# Shaping a minibinder against a PilZ domain-containing protein

The binder covers a surface made mostly of strands and loops on a PilZ domain-containing protein from Paremcibacter congregatus. Leucines and aromatic rings lie there among lysines and other polar side chains. The 82-residue minibinder meets them chiefly through its N-terminal loop and first helix.

Target sequence: MEAMSKKSITTLDRNARKSIRQSVLLGAVIEAGDYEFNCKAYNLSLGGVRLKLNLPLALNSMVKTSVKGSDFLQAQVVWVDKGFIGLSFAHSPEEVAKCLGELGARLPKS

Starting binder: NSKEYLNATPEQQEKAIKEDEEEDKKYFYNGFVNGHRKKARRGEFSEKEILKEMKKYPKELHDVHLKALEKVKKEIKEGKIQ

Predicted complex (target, then binder):
Amino acid sequence: MEAMSKKSITTLDRNARKSIRQSVLLGAVIEAGDYEFNCKAYNLSLGGVRLKLNLPLALNSMVKTSVKGSDFLQAQVVWVDKGFIGLSFAHSPEEVAKCLGELGARLPKS
Amino acid sequence: NSKEYLNATPEQQEKAIKEDEEEDKKYFYNGFVNGHRKKARRGEFSEKEILKEMKKYPKELHDVHLKALEKVKKEIKEGKIQ
């Protein structure tokens, strides 16, 4: 399935989560295949994270990410633009909040 | 950038973007080195396949990727990878 054919759905999905995202600057790690790269998170919610890294990930591919030293969470690549990567967590908001610990408790619930 | 914010302003984010552009190559180098080492420890190190993977990255990262590959090749030849 061509990831670009789903761009409008991905855009609506990002817009639907926009009101619960928080502007941050937090250390993060992305694991894609055999590689782990340090980077920074620029937006964070219980549903997803925006990372700054010029990494050529395919849309809809699965990665793992850690924010502010958390355990790794599974996430799907929902967009890549101008050195930013939008990730959607593949866990419930409750699971994400538990994994993020104190950070998760400080994020908007909805 | 080591300074972290739970509520970042646009100005703080713009400054961090500039700083991250200077640091990105360092983080890519370390990520590539560690990934190649992991492949070597598992008996999965293949220069041919790693070079094929390199072509998927932006051209400005190719020098960093090649430096990481040569470092791990040297470590393998010198018996430094367990």
């Amino acid at each position: 399935m061509e990831a670009m054919s789903k761009k409008s759905i991905t855009t609506l999905d990002r817009n639907a989560r926009k009101s619960i995202r928080q502007s941050v600057l937090l250390g993060a790690v992305i694991e894609a295949g055999d590689y782990e790269f340090n980077c920074k998170a620029y937006n964070l919610s219980l549903g997803g994270v925006r990372l700054k890294l010029n990494l050529p990930l395919a849309l809809n591919s699965m990665v793992k990410t850690s924010v502010k030293g958390s355990d790794f969470l599974q996430a799907q690549v929902v967009w890549v633009d101008k050195g930013f990567i939008g990730l959607s967590f593949a866990h419930s908001p409750e699971e994400v909040a538990k994994c993020l610990g104190e950070l998760g408790a400080r994020l908007p619930k909805s | 950038n080591s300074k972290e914010y739970l509520n970042a302003t646009p100005e703080q984010q713009e400054k961090a973007i500039k700083e991250d552009e200077e640091e990105d190559k360092k983080y890519f180098y370390n990520g590539f080195v560690n990934g190649h080492r992991k492949k070597a420890r598992r008996g999965e190190f293949s220069e041919k396949e790693i070079l094929k993977e390199m072509k998927k990255y932006p051209k400005e990262l190719h020098d960093v990727h090649l430096k990481a590959l040569e470092k791990v090749k040297k470590e393998i030849k010198e018996g430094k990878i367990q």

Every structure and outcome here comes from computation, and none from measurement. Each mutant makes one replacement in the parent sequence, meaning the best binder so far.

## K39->E

Does K39->E make this a better or a worse binder?

Neither; predicted binding stays comparable. In helix 1, K39 rests against target D34 and hydrogen-bonds to target Y35. Glutamate keeps the hydrogen bond but puts a negative charge beside D34, apparently at little cost. The parent sequence is kept.

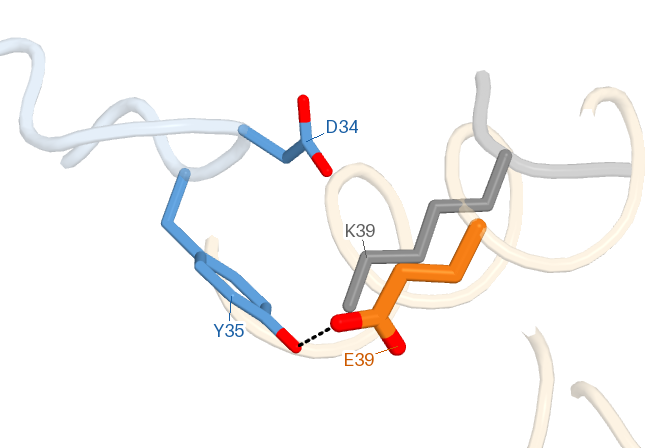
K39->E beside target D34 and Y35, with the old side chain gray, the new one orange and target residues blue. Only one of the repeated predictions is pictured each time, with dashes for its possible hydrogen bonds; the text follows the consensus of the predictions, so the two can differ.

## F28->E

Would F28->E compromise the binder's hold on the target?

Yes, the predicted hold weakens. From helix 1, F28 lies against target F37, L53, N54 and L55, whereas glutamate only grazes this patch. A charged group is probably a poor substitute for a ring on such a greasy surface. F28 stays.

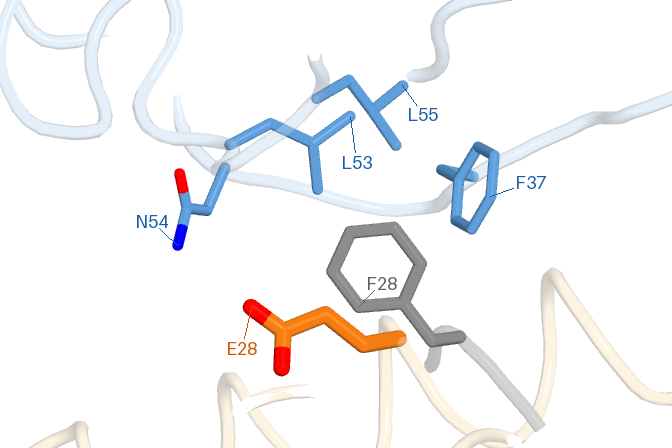
F28->E with target F37, L53, N54 and L55.

## G35->L

Does G35->L weaken binding?

Yes, predicted binding falls sharply. G35 in helix 1 hardly meets target D34 and Y35. Leucine presses against both, but binder H36 loses its hydrogen bond and packing with Y35, and binder K39 no longer rests on D34. Despite new contacts elsewhere, the added bulk seems to crowd out its neighbours. Glycine stays.

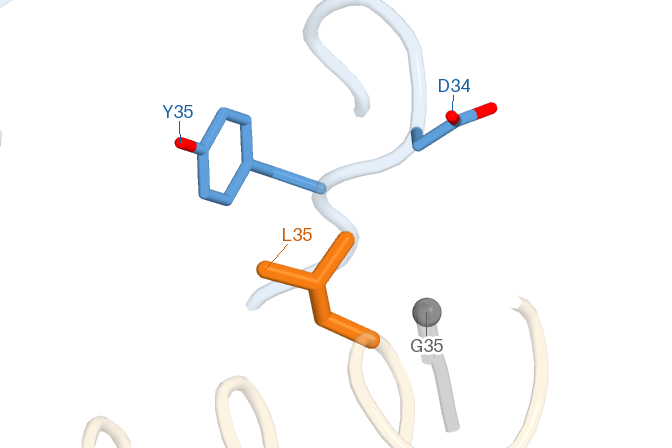
G35->L with target D34 and Y35.

## Y27->W

Is Y27->W expected to enhance or reduce affinity?

It is expected to enhance it. Y27 in helix 1 touches target N38, while tryptophan extends along the strand to C39 and K40. Binder K38 also gains a salt bridge to target E36, though binder D20 loses its hydrogen bond to target Y42. Broader coverage may help, but the contacts alone do not establish the cause. W27 enters the parent sequence.

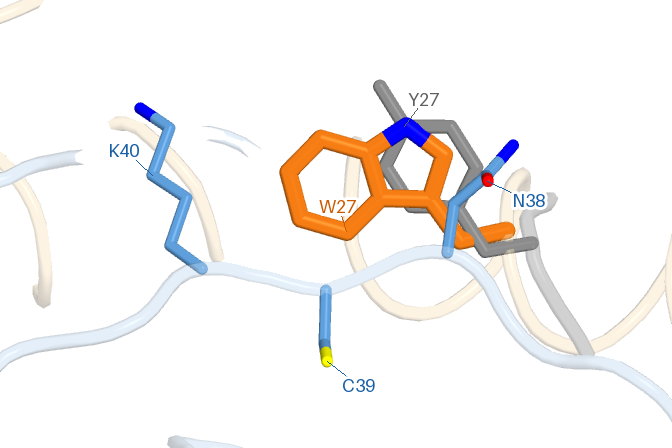
Y27->W with target N38, C39 and K40.

## E60->D

Would you estimate that E60->D improves, impairs or maintains binding?

It is predicted to maintain it. E60 in helix 3 only brushes target N54, and the shorter aspartate makes no lasting contact, so there is probably little to lose. The parent sequence is unchanged.

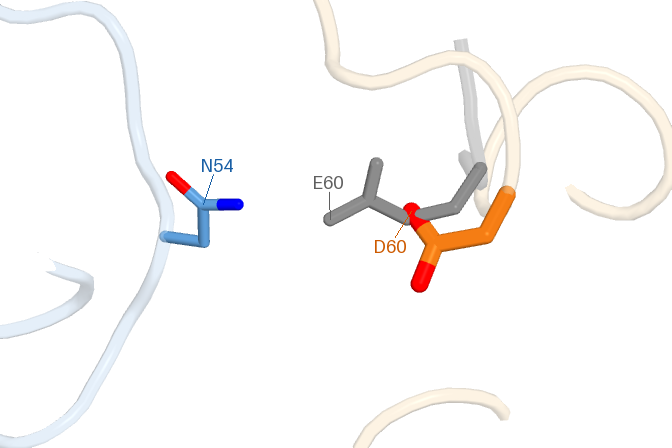
E60->D with target N54.

## K39->M

Is the binder better or worse with K39->M?

Neither; it is modelled as comparable. Methionine preserves the packing against target D34 and Y35 but gives up the hydrogen bond to Y35. Together with the glutamate mutant, this suggests that a positive charge is optional here. K39 is retained.

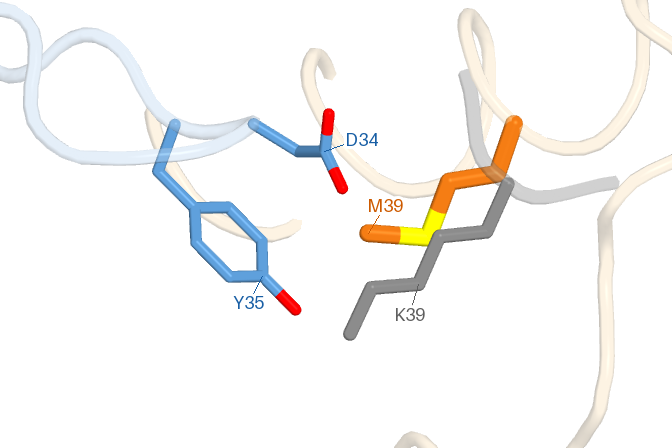
K39->M with target D34 and Y35.

## E4->Q

Is E4->Q likely to loosen the binder's grip?

No, the predicted grip stays about the same. In the N-terminal loop, glutamine still touches target L26 and hydrogen-bonds to the backbone of target G27. Only the salt bridge to target K68 disappears, and it seems dispensable. E4 remains.

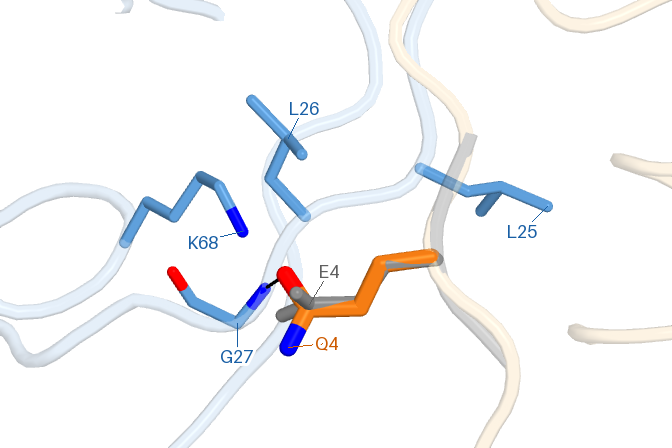
E4->Q with target L25, L26, G27 and K68.

## W27->D

Does W27->D weaken binding?

No, computed binding looks unaffected. Aspartate keeps contact with target N38 but loses C39 and K40, while binder F28 regains target L55. The contacts do not explain why aspartate matches tryptophan when tyrosine falls short, and ring size cannot be the whole story. W27 is kept.

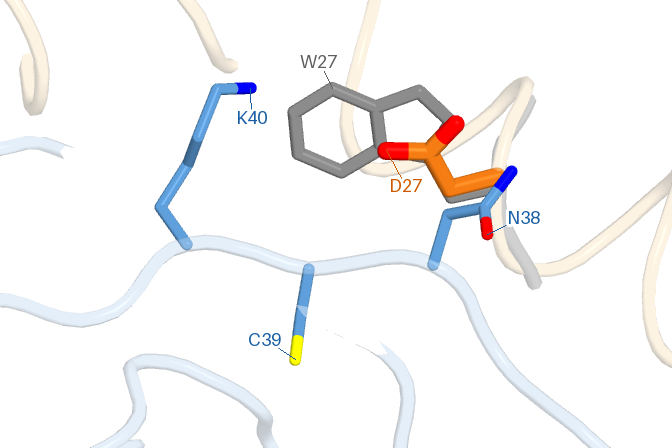
W27->D with target N38, C39 and K40.

## D20->E

Should we expect D20->E to raise or lower affinity?

It is expected to lower it greatly. D20 in helix 1 lies against target K40 and forms a salt bridge with it. The glutamate mutant cannot be placed reliably on the target, so its contacts are unknown. Since the charge is unchanged, side-chain length may be what matters. D20 stays.

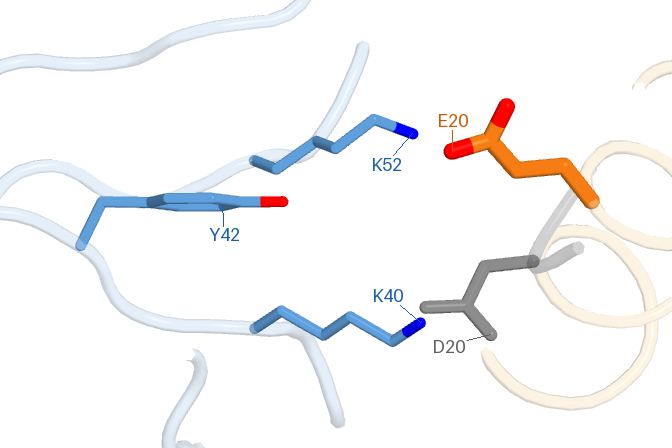
D20->E with target K40, Y42 and K52.

## D20->P

Is D20->P likely to improve, impair or maintain binding?

It is predicted to impair it severely. The salt bridge to target K40 goes, proline finds no stable contact, and binder S2 loses its hydrogen bond to that lysine. Proline, which lacks a backbone NH, may also disturb the helix. The replacement is dropped.

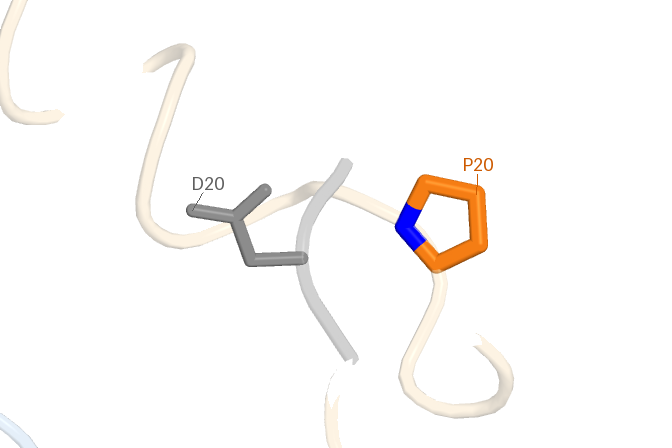
D20->P, with the old binder laid onto the new pose.

## A8->G

Does A8->G yield a better or a worse binder?

A far worse one, by prediction. In the N-terminal loop, A8 shares a backbone hydrogen bond with target S23 and nestles against target V24 and L25. Glycine holds none of these contacts, the binder shifts, and its E4 leaves target L26 and G27. Removing the methyl group probably costs both packing and loop rigidity. A8 is retained.

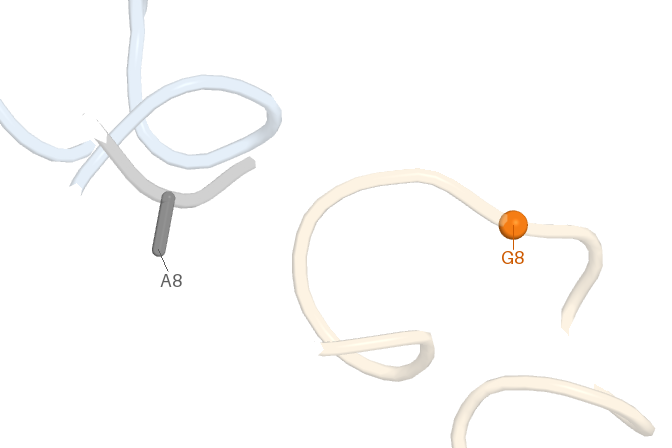
A8->G, with the old binder superimposed on the new pose.

## F28->W

Would F28->W compromise the hold on the target?

Yes, the modelled hold is weaker. Tryptophan keeps target F37, L53 and N54 and adds L55, so lost contacts do not explain the result. As glutamate also does worse, the patch may prefer both the nonpolar character and the size of phenylalanine, which stays.

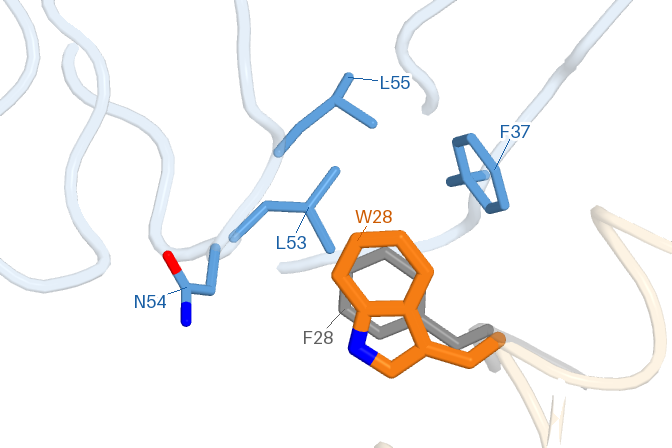
F28->W with target F37, L53, N54 and L55.

## Q13->F

Does binding weaken with Q13->F?

Yes, it is predicted to. Q13 in helix 1 hydrogen-bonds to the backbone of target V24 and Y42. Phenylalanine keeps the packing on target L25 and Y42 and adds S23, but cannot make those bonds, which probably leaves the backbone groups without partners. Q13 remains.

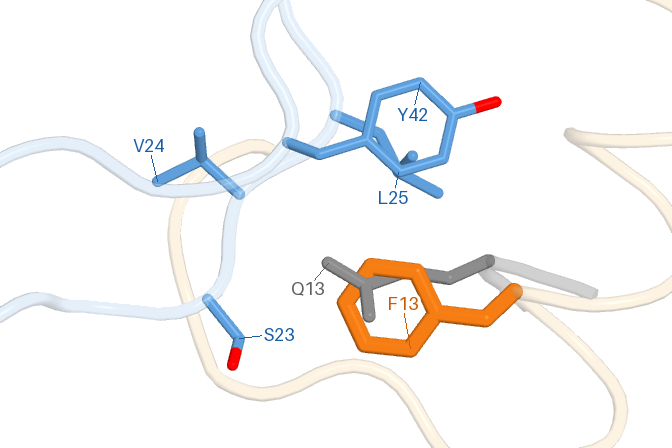
Q13->F with target S23, V24, L25 and Y42.

## N7->Q

Is N7->Q expected to enhance or reduce affinity?

It is expected to do neither. Loop residue N7 skims target Q22 and S23, and the longer glutamine settles against Q22. That contact seems too modest to matter, and the parent sequence stands.

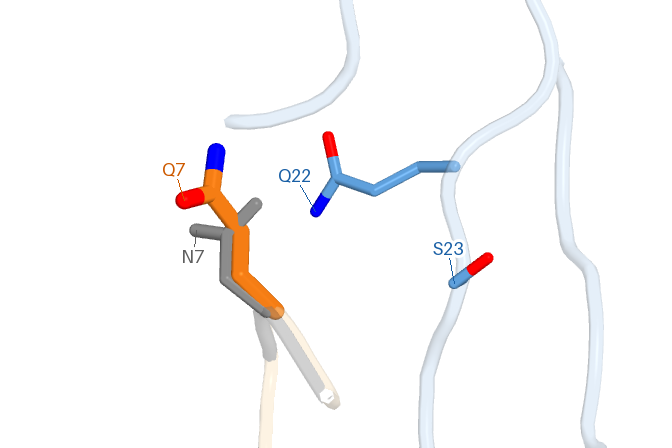
N7->Q with target Q22 and S23.

## A16->V

By your estimate, does A16->V improve, impair or maintain binding?

Predicted binding is maintained. At this helix 1 position, valine keeps target L25 and adds K40, but binder D20 and I17 lose their packing on target K40 and K52, respectively. The gain and losses may cancel. A16 is kept.

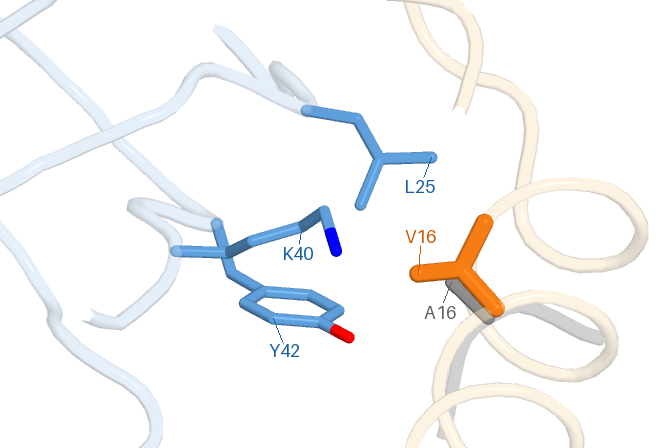
A16->V with target L25, K40 and Y42.

## H36->F

Does H36->F turn this into a better or a worse binder?

A better one, according to the prediction. H36 in helix 1 both touches and hydrogen-bonds to target Y35, while phenylalanine offers packing alone. Nearby, binder K39 trades its Y35 contacts for a salt bridge to target D34. A nonpolar ring may suit the target's tyrosine well enough to outweigh the lost hydrogen bonds. F36 joins W27 in the parent sequence.

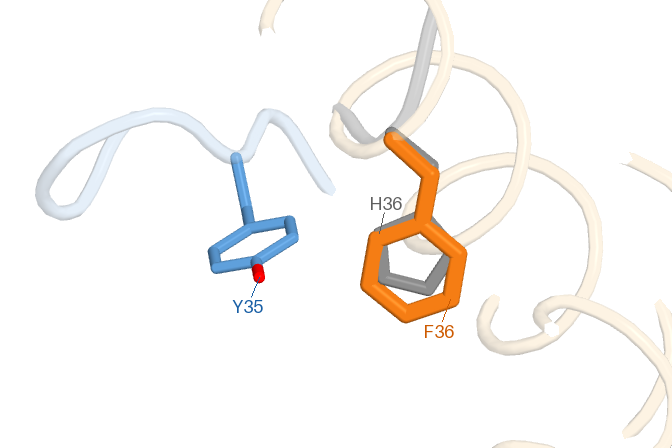
H36->F with target Y35.

## F32->W

Is F32->W likely to compromise the binder's hold?

No, the computed hold is about the same. Either ring on helix 1 lies against target Y35 and F37, suggesting that the site has room for extra bulk but does not reward it. F32 stays.

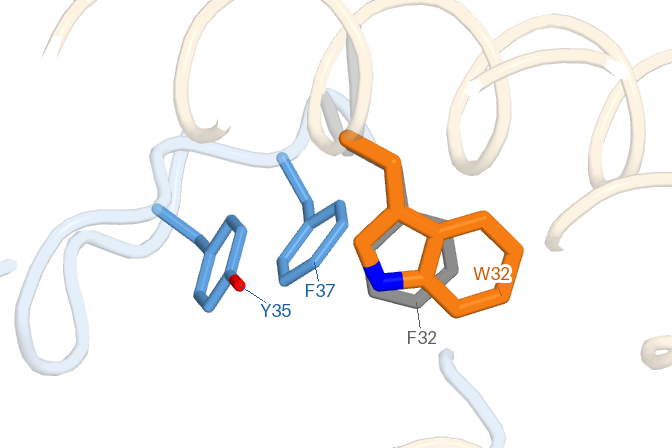
F32->W with target Y35 and F37.

## D24->E

Does D24->E weaken binding?

No, it strengthens predicted binding. D24 in helix 1 forms a salt bridge with target K52. Glutamate keeps it, leans on target L53 and hydrogen-bonds to the backbone of target N54. The extra methylene probably supplies the necessary reach. E24 is carried forward.

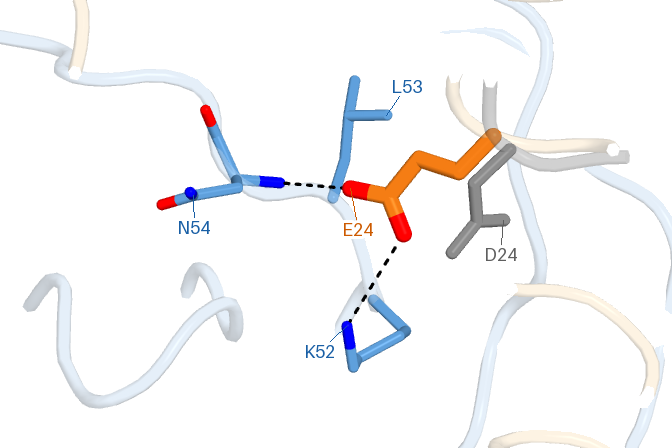
D24->E with target K52, L53 and N54.

## Y27->W + H36->F + D24->E

The best design combines these three replacements and is predicted to bind far better than the starting binder, with a confidently modelled interface.

Final binder: NSKEYLNATPEQQEKAIKEDEEEEKKWFYNGFVNGFRKKARRGEFSEKEILKEMKKYPKELHDVHLKALEKVKKEIKEGKIQ

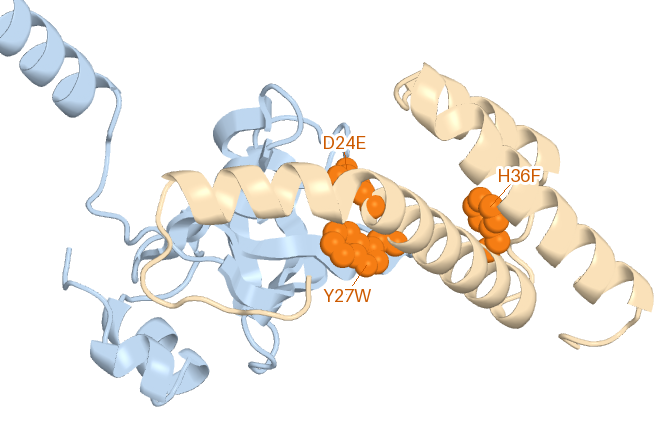
The final complex, with the target pale blue, the binder pale orange and the side chains from Y27->W + H36->F + D24->E as orange spheres.

## What this target wants from a binder

The predictions favor an N-terminal loop held against target Q22 to G27, with alanine at binder position 8, followed by a helix with well-matched polar side chains. Binder Q13 bonds to the target backbone, a short aspartate at 20 pairs with target K40, and a longer glutamate at 24 reaches target K52 to N54.

Further along, they favor phenylalanine at binder positions 28 and 36 and an aromatic ring at 32, together covering target Y35, F37, L53 and L55. Tryptophan outperforms tyrosine at binder position 27, although aspartate does about as well as tryptophan. Binder positions 4, 7, 16, 39 and 60 tolerate the replacements tried.

In the binder, the predictions argue against glycine at 8, phenylalanine at 13, glutamate or proline at 20, glutamate or tryptophan at 28, and the bulk of leucine in place of G35.